The starting design is an antibody Fv set against single-stranded DNA-binding protein 1-A, a mitochondrial protein of Xenopus laevis. Its light chain lies across the target's strands, while its heavy chain reaches from those strands to a loop and helix near the C-terminus.

Target sequence: STDSVILERSINKVQLLGRVGQDPVMRQAEGKNPVTIFSLATNELWRSGESETFHTAGDVNQKTTWHRISVFRPGLRDVAYQHVKKGARLLVEGKIDYGEYTDKNNVRRQATTIIADNIIFLSDLRDKL

Starting Fv: VH: QVQLQESGPGLVKPSETLSLTCTVSGFSLKKRLIHWVRQAPGKGLEWLGVILQNILTEYNTPFTSRLTISVDTSKNQFSLKLSSVTAADTAVYYCARESGTGHLHWGQGTLVTVSS VL: EIVLTQSPDFQSVTPKEKVTITCRASQSVDSFLHWYQQKPDQSPKLLIKHASTLESGIPSRFSGSGSGTDFTLTINSLEAEDAATYYCQQDEMLEATFGQGTKLEIK

Structure prediction before any mutation:
């Protein structure tokens, strides 16, 4: 790495407002800290063919993107495990991590995840974090 | 209990701006999606838009040029402004809180009539 | 935009009979579909959430079913107080959309 005693300042921030795809799971590899994992879907609308105000207009298309959310911080990890539910709408703030691994066939795969720093629950039951 | 109460002018002249407020009690605005929906007399429900604090505002496509939804968290108030109104904008206007499970809890509604 | 189409638009019904109202989505909304009852001069009132879950305080004669694109609201033994307009609503997307409504009248 190029890291030195002087660390350059940068920003790695992501905000996602979406819907939970599955109840969270807690995983822990031997000798490591546990992590809460869930998926969050975001939807976007795309418009194609737009050029003038009086043309026939293009189609409106939908795109759903599934984001893997990983929660490592002990307090937030436990709150997420207990309170994140399939179908819930959440705001997640965190950073993106581009991980890679080699599968059993020696093929390099990507394992991108959003490491959550904060989760805002859109319900009456959530305490402040 | 949680309450949403809409208020507005009752009568608005064509071409002017319709302004409404939704006053909320019983919960914090920082944690809730608030929707605006209207219903013309004898007609169905029409979604206008949604807001989450100062983070997100989305509008129904036909209204994007005329509609502004905003929030004042210090007053627990949401606001709606619809510019250049016509008789077609006559409706009961509702604010509604989205539950954590996605369904809506509705205010009482306020009738706004656009007439000369 | 997800379009919800209800059927029928209106129906005149006899007390004690079974009533079925359908809602069809232009694309899948999974189970994120809700049913409301609206009486004249009132706000919509939640009946069924998540396609099939009965809201607390709603009589058991109301039920909902379906997933994906096809949903049904059923009133198994209609009572006079059930005369109202019924709406389906999806929340799969942040843009909430509503069916056009189904008006039930008592014969």
């Amino acid at each position: 790495s190029t890291d030195s005693v002087i660390l350059e300042r940068s920003i790695n921030k992501v905000q996602l407002l979406g819907r939970v795809g599955q109840d969270p799971v807690m995983r822990q590899a031997e000798g490591k800290n546990p992590v809460t994992i869930f998926s969050l879907a975001t939807n976007e609308l795309w418009r194609s063919g737009e050029s003038e105000t009086f043309h026939t207009a293009g189609d409106v298309n939908q795109k759903t993107t599934w984001h893997r959310i990983s929660v490592f911080r002990p307090g937030l990890r436990d709150v997420a495990y207990q309170h994140v539910k399939k179908g819930a709408r959440l705001l997640v703030e965190g950073k993106i991590d581009y991980g890679e691994y080699t599968d059993k066939n020696n093929v390099r795969r990507q394992a991108t995840t959003i490491i959550a720093d904060n989760i805002i629950f859109l319900s009456d039951l959530r305490d402040k974090l | 209990q949680v309450q949403l109460q809409e208020s507005g002018p009752g009568l608005v002249k064509p071409s002017e701006t319709l302004s409404l407020t939704c006053t909320v009690s019983g919960f914090s605005l920082k944690k809730r999606l608030i929707h605006w929906v209207r219903q013309a007399p004898g007609k169905g429900l029409e979604w206008l838009g949604v807001i989450l604090q100062n983070i997100l505002t989305e509008y129904n496509t036909p209204f994007t040029s005329r509609l502004t939804i905003s929030v004042d968290t210090s007053k627990n108030q949401f606001s709606l402004k619809l510019s250049s109104v016509t008789a077609a904008d006559t409706a009961v206007y509702y604010c509604a809180r989205e539950s954590g499970t996605g369904h809506l809890h509705w205010g009482q509604g306020t009738l706004v009539t656009v007439s000369s | 935009e997800i379009v919800l189409t209800q059927s029928p638009d209106f129906q005149s019904v006899t007390p004690k009979e079974k009533v079925t109202i359908t809602c069809r989505a232009s694309q899948s909304v999974d189970s994120f579909l809700h049913w409301y009852q609206q009486k004249p001069d009132q706000s919509p009132k939640l009946l069924i959430k998540h396609a099939s879950t009965l809201e607390s305080g709603i009589p058991s004669r109301f039920s909902g079913s379906g997933s994906g694109t096809d949903f049904t609201l059923t009133i198994n033994s209609l009572e006079a107080e059930d005369a109202a307009t019924y709406y389906c609503q999806q929340d799969e997307m942040l843009e909430a959309t509503f069916g056009q409504g189904t008006k039930l009248e008592i014969k």

Numbering is sequential along each chain. Binder residues are marked heavy or light, and all others belong to the target. Heavy Leu33, heavy Leu52, heavy Ile55 and light Leu94 cover a hydrophobic patch of Leu17, Leu91 and Leu122. Salt bridges join heavy Arg97 to Asp124, heavy Glu98 to Arg89, and light Asp91 to Arg19.

Nothing here is assayed: all structures and binding effects are a model's predictions. Each design is built from, and compared with, the best so far, called the baseline.

## Light 92

Light Glu92, in CDR-L3, only grazes Arg19 and Asn43. What does light Glu92 to Leu do?

Predicted affinity is higher, and this becomes the baseline. Leucine brushes the same residues plus Gln62 and Arg89, while light Gln27 loses its hydrogen bond to Gln62. These faint contacts do not explain the gain.

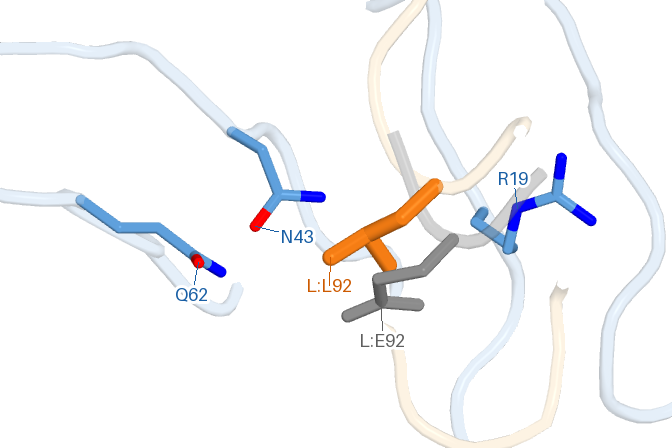
Light Glu92 to Leu beside Arg19, Asn43 and Gln62, with the old side chain gray, the new one orange and target residues blue. Dashes in these pictures mark polar contacts in a single prediction; the text counts only contacts that most of the models share.

## Heavy 33 and light 92

Heavy Leu33, in CDR-H1, rests on Leu122, and light Leu92 skims the strands. How do heavy Leu33 to Tyr and light Leu92 to Glu fare together?

The design is a far poorer predicted binder and cannot be placed reliably on the target. The starting design docks with that glutamate, so tyrosine probably fits the hydrophobic patch badly.

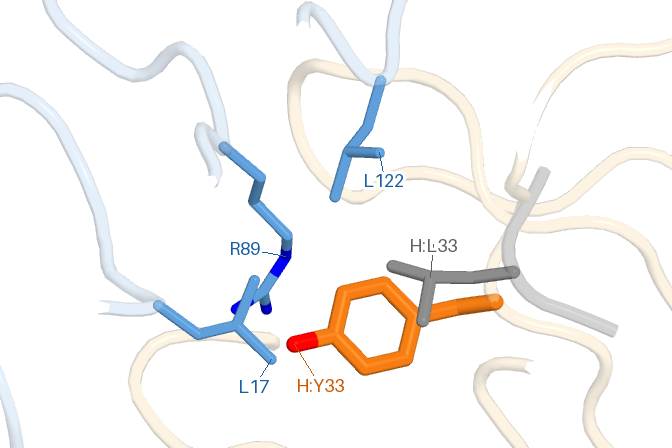
Heavy Leu33 to Tyr, with Leu17, Arg89 and Leu122.

## Heavy 32 and 101

Heavy Arg32 lies against Ser123, and heavy Thr101, in CDR-H3, just reaches Arg19 and Leu129. What follows from heavy Arg32 to Trp with heavy Thr101 to Phe?

The pair makes a better predicted binder, and both edits are kept. Phenylalanine contacts Lys85, Gly87, Ala88, Lys128 and Leu129, and its backbone hydrogen-bonds to Arg19. Tryptophan finds no steady partner. Burial of the phenyl ring may explain the gain, though neither edit is tested alone.

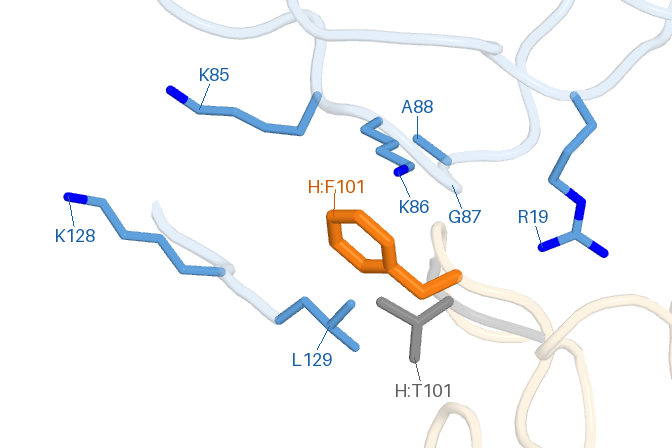
Heavy Thr101 to Phe, with Arg19, Lys85, Gly87 and Leu129.

## Heavy 101 and light 91

Heavy Phe101 sits among Lys85, Gly87 and Leu129, while light Asp91 forms salt bridges with Arg19 and Arg89. What about heavy Phe101 to Met with light Asp91 to Ser?

Predicted affinity is lower, so the baseline stands. Methionine packs against only Gly87 and Leu129, and serine keeps hydrogen bonds but cannot pair charges with the arginines. Either loss could be responsible.

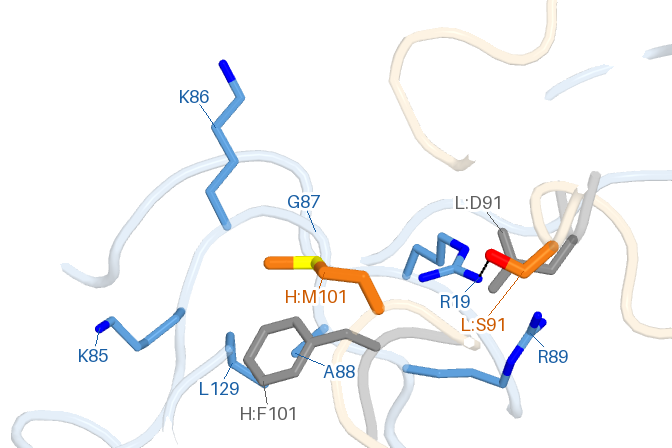
Heavy Phe101 to Met and light Asp91 to Ser, with Arg19, Gly87, Arg89 and Leu129.

## Light 30

Light Asp30, in CDR-L1, has no lasting target contact. How does light Asp30 to Asn compare?

Predicted affinity is essentially unchanged, and the edit is dropped. Asparagine makes no steady contact either, so this charge seems to matter little.

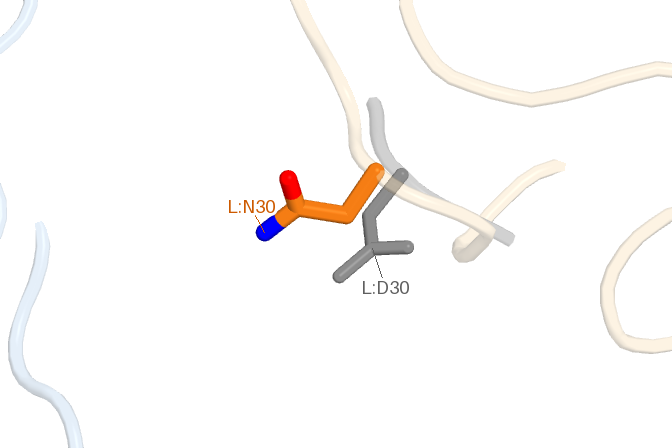
Light Asp30 to Asn, with no target residue near enough to draw.

## Heavy 31 and 103

Heavy Lys31 leans on Ile120, and heavy His103 has no steady partner. What comes of heavy Lys31 to Tyr with heavy His103 to Phe?

This is a far better predicted binder and the new baseline. Tyrosine covers Leu91 and Ile120, its backbone bonds to Arg126, and phenylalanine stays off the target. The pose shifts, bringing heavy Trp32 against Ser123, Arg126 and Asp127 at the cost of two CDR-H3 backbone bonds. An aromatic ring plausibly suits this hydrophobic surface better than lysine, but either edit could drive the shift.

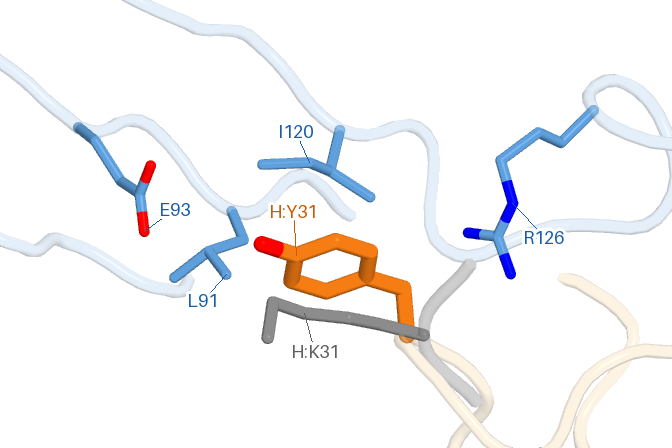
Heavy Lys31 to Tyr, with Leu91, Glu93, Ile120 and Arg126.

## Light 94

Light Leu94 packs against Leu17 and Arg89. What is the effect of light Leu94 to Ala?

The design is a comparable predicted binder, and leucine stays. Alanine scarcely reaches Arg89, but heavy Leu33 and the backbone of light Met93 pick up that arginine, perhaps compensating.

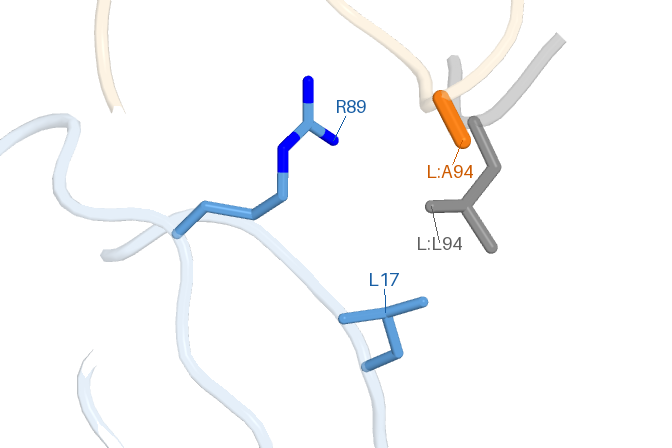
Light Leu94 to Ala, with Leu17 and Arg89.

## Heavy 55 and 99

Heavy Ile55, in CDR-H2, touches Leu91, and heavy Ser99 bonds backbone to backbone with Asp124. Where do heavy Ile55 to Trp and heavy Ser99 to Asn lead?

They give a poorer predicted binder and are discarded. Both contacts survive, but heavy Tyr31 loses Leu91 and Arg126, and heavy Trp32 loses Arg126. The added tryptophan may crowd the tyrosine off Leu91.

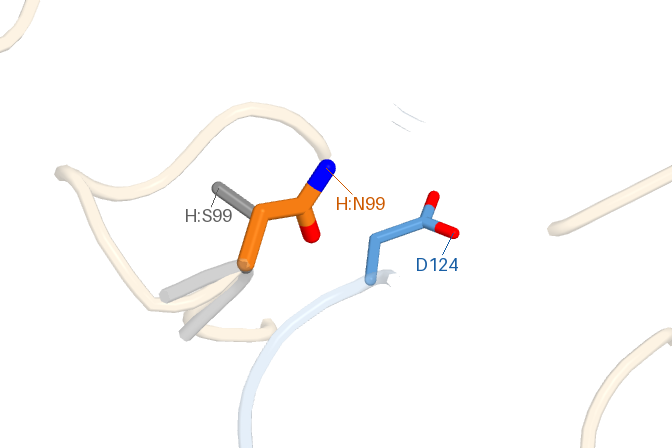
Heavy Ser99 to Asn, with Asp124.

## Light 93

Light Met93 lies on Asn43 and Leu45. What does light Met93 to Ile change?

Predicted affinity stays level, and methionine is retained. The shorter, branched isoleucine touches only Asn43, suggesting that the Leu45 contact adds little.

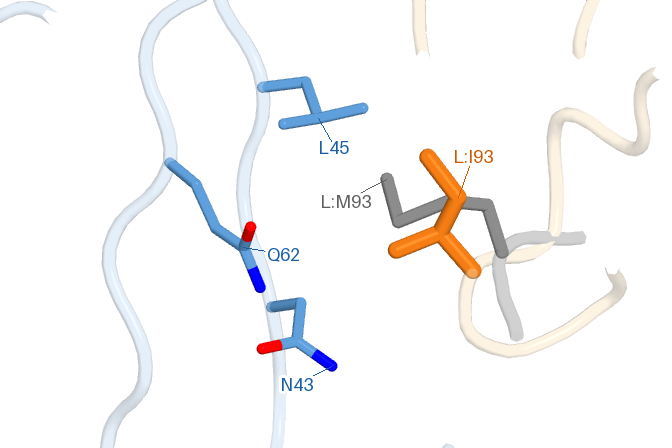
Light Met93 to Ile, with Asn43, Leu45 and Gln62.

## Heavy 97

Heavy Arg97 forms salt bridges with Asp124 and Asp127 on the helix. How does heavy Arg97 to Asn fare?

Predicted affinity falls, so arginine stays. Asparagine has no steady contact, and heavy Tyr31 and heavy Trp32 lose some of theirs. A long, positive side chain appears to anchor this acidic helix.

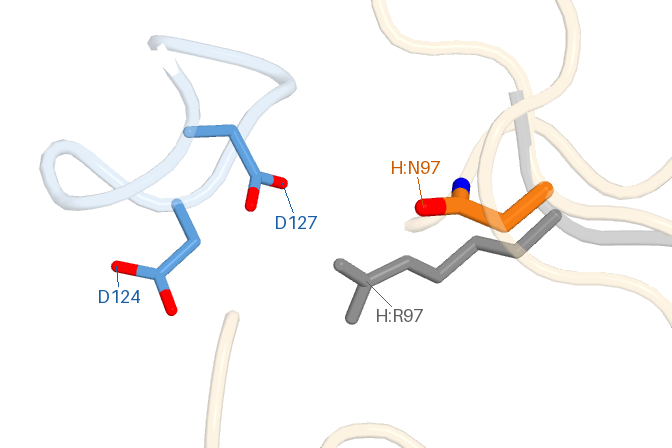
Heavy Arg97 to Asn, with Asp124 and Asp127.

## Light 91

Light Asp91 now pairs its charge with Arg19 and bonds through its backbone to Arg19 and Arg89. What happens with light Asp91 to Glu?

Predicted affinity is about the same, leaving the baseline in place. Glutamate forms salt bridges with both arginines but gives up the backbone bond to Arg89. Either acid seems to suit this basic spot.

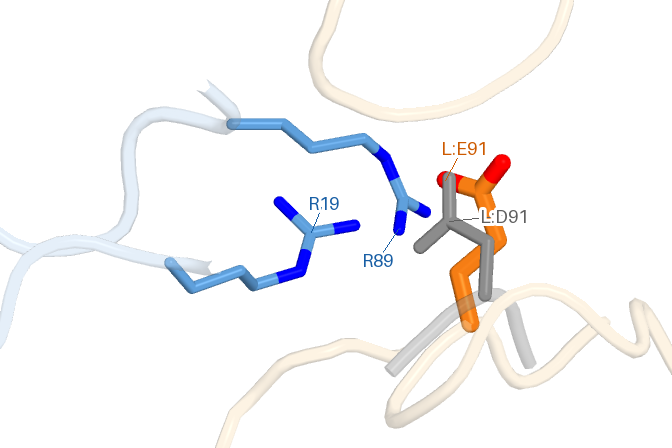
Light Asp91 to Glu, with Arg19 and Arg89.

## Heavy 97 and 99

Heavy Arg97 holds both helix aspartates, and heavy Ser99 bonds to the Asp124 backbone. What do heavy Arg97 to Thr and heavy Ser99 to Lys produce?

Predicted affinity is far lower, and neither is kept. The salt bridges and backbone bond vanish, and lysine merely brushes Asp127. A nearby positive charge apparently cannot stand in for the arginine.

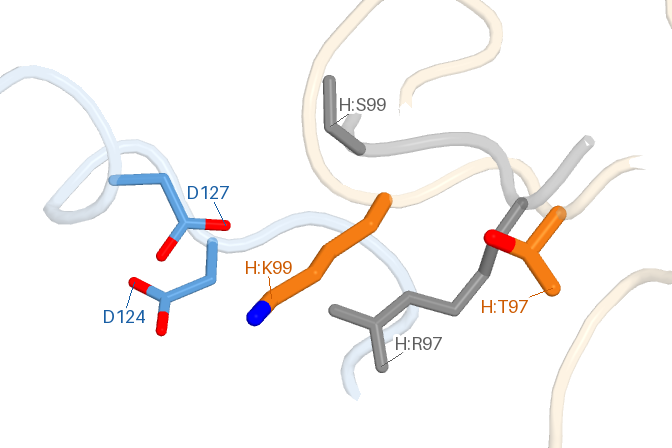
Heavy Arg97 to Thr and heavy Ser99 to Lys, with Asp124 and Asp127.

## Heavy 30 and 32

Heavy Lys30 grazes Arg126, while heavy Trp32 spans Ser123, Asp124, Arg126 and Asp127. How about heavy Lys30 to Arg with heavy Trp32 to Gln?

The result is a poorer predicted binder, which is set aside. Neither new residue holds the target, and heavy Arg97 loses Asp127. Removing the broad ring from the helix is the likelier cause.

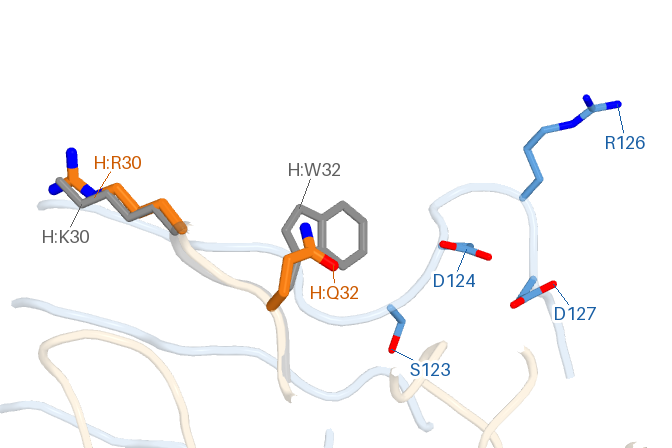
Heavy Lys30 to Arg and heavy Trp32 to Gln, with Ser123, Asp124, Arg126 and Asp127.

## Heavy 32 and light 94

Heavy Trp32 covers the helix, and light Leu94 meets Leu17 and Arg89. What if heavy Trp32 to Gln accompanies light Leu94 to Tyr?

Predicted affinity drops sharply, and the baseline holds. Glutamine again lacks a partner, while tyrosine keeps leucine's contacts and bonds to the Leu17 backbone. The missing tryptophan probably hurts, but the contacts leave the size of the drop unexplained.

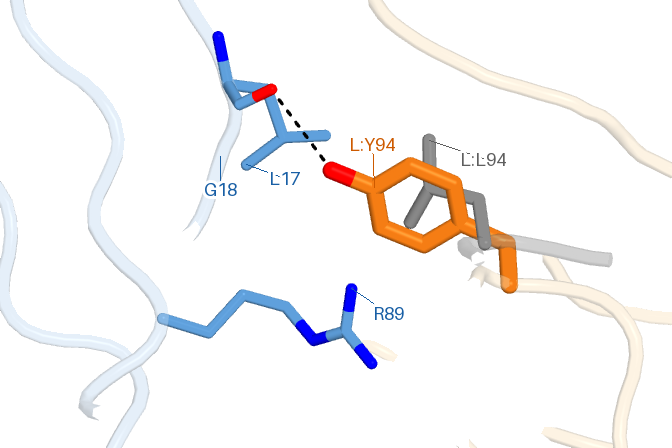
Light Leu94 to Tyr, with Leu17, Gly18 and Arg89.

## Heavy 32 and light 92

With heavy Trp32 on the helix and light Leu92 skimming the strands, what do heavy Trp32 to Arg and light Leu92 to Phe bring?

The design is a poorer predicted binder and is not kept. Arginine bonds to the Phe121 backbone and pairs with Asp124, while phenylalanine meets Asn43 and Gln62. However, heavy Tyr31 loses Leu91 and Arg126, and heavy Arg97 loses Asp127, which may outweigh those gains.

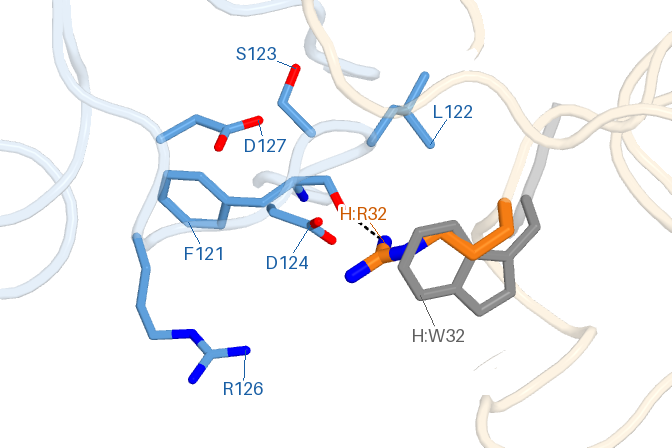
Heavy Trp32 to Arg, with Phe121, Asp124, Arg126 and Asp127.

## Heavy 32 and light 93

Heavy Trp32 lies along the helix, and light Met93 contacts Asn43 and Leu45. How does heavy Trp32 to Arg fare alongside light Met93 to Ile?

Predicted affinity is lower, and both are dropped. Arginine bonds only to the Phe121 backbone, and isoleucine touches only Asn43. Since the isoleucine edit alone is neutral, replacing tryptophan probably accounts for the loss.

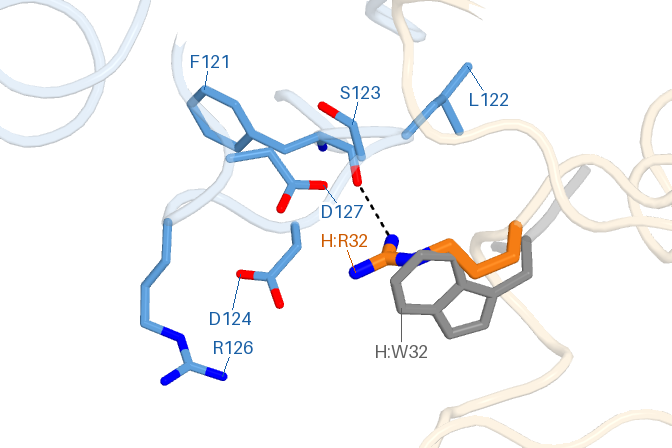
Heavy Trp32 to Arg, with Phe121, Ser123, Asp124 and Asp127.

## What the predictions favor

The best design, a far better predicted binder than the start, combines heavy Lys31 to Tyr, heavy Arg32 to Trp, heavy Thr101 to Phe, heavy His103 to Phe and light Glu92 to Leu.

Final Fv: VH: QVQLQESGPGLVKPSETLSLTCTVSGFSLKYWLIHWVRQAPGKGLEWLGVILQNILTEYNTPFTSRLTISVDTSKNQFSLKLSSVTAADTAVYYCARESGFGFLHWGQGTLVTVSS VL: EIVLTQSPDFQSVTPKEKVTITCRASQSVDSFLHWYQQKPDQSPKLLIKHASTLESGIPSRFSGSGSGTDFTLTINSLEAEDAATYYCQQDLMLEATFGQGTKLEIK

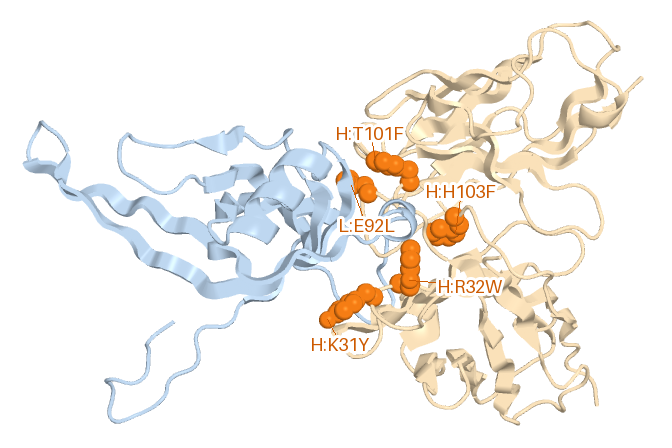
The final complex, with the target pale blue, the binder pale orange and changed side chains as orange spheres.

The predictions favor a firm hold on the target's C-terminal region: arginine at heavy 97 for Asp124 and Asp127, tryptophan at heavy 32 across the helix, and tyrosine at heavy 31 over Leu91 and Ile120. On the strands, they favor an acid at light 91 facing Arg19, phenylalanine at heavy 101 by Gly87, and leucine over glutamate at light 92. Several of these preferences rest on paired edits. Light 30, 93 and 94 tolerate the single edits tried.

They argue against replacing heavy Arg97 or heavy Trp32 and, less certainly, against large aromatics at heavy 33, heavy 55 and light 94, where aliphatic side chains already fit the hydrophobic patch.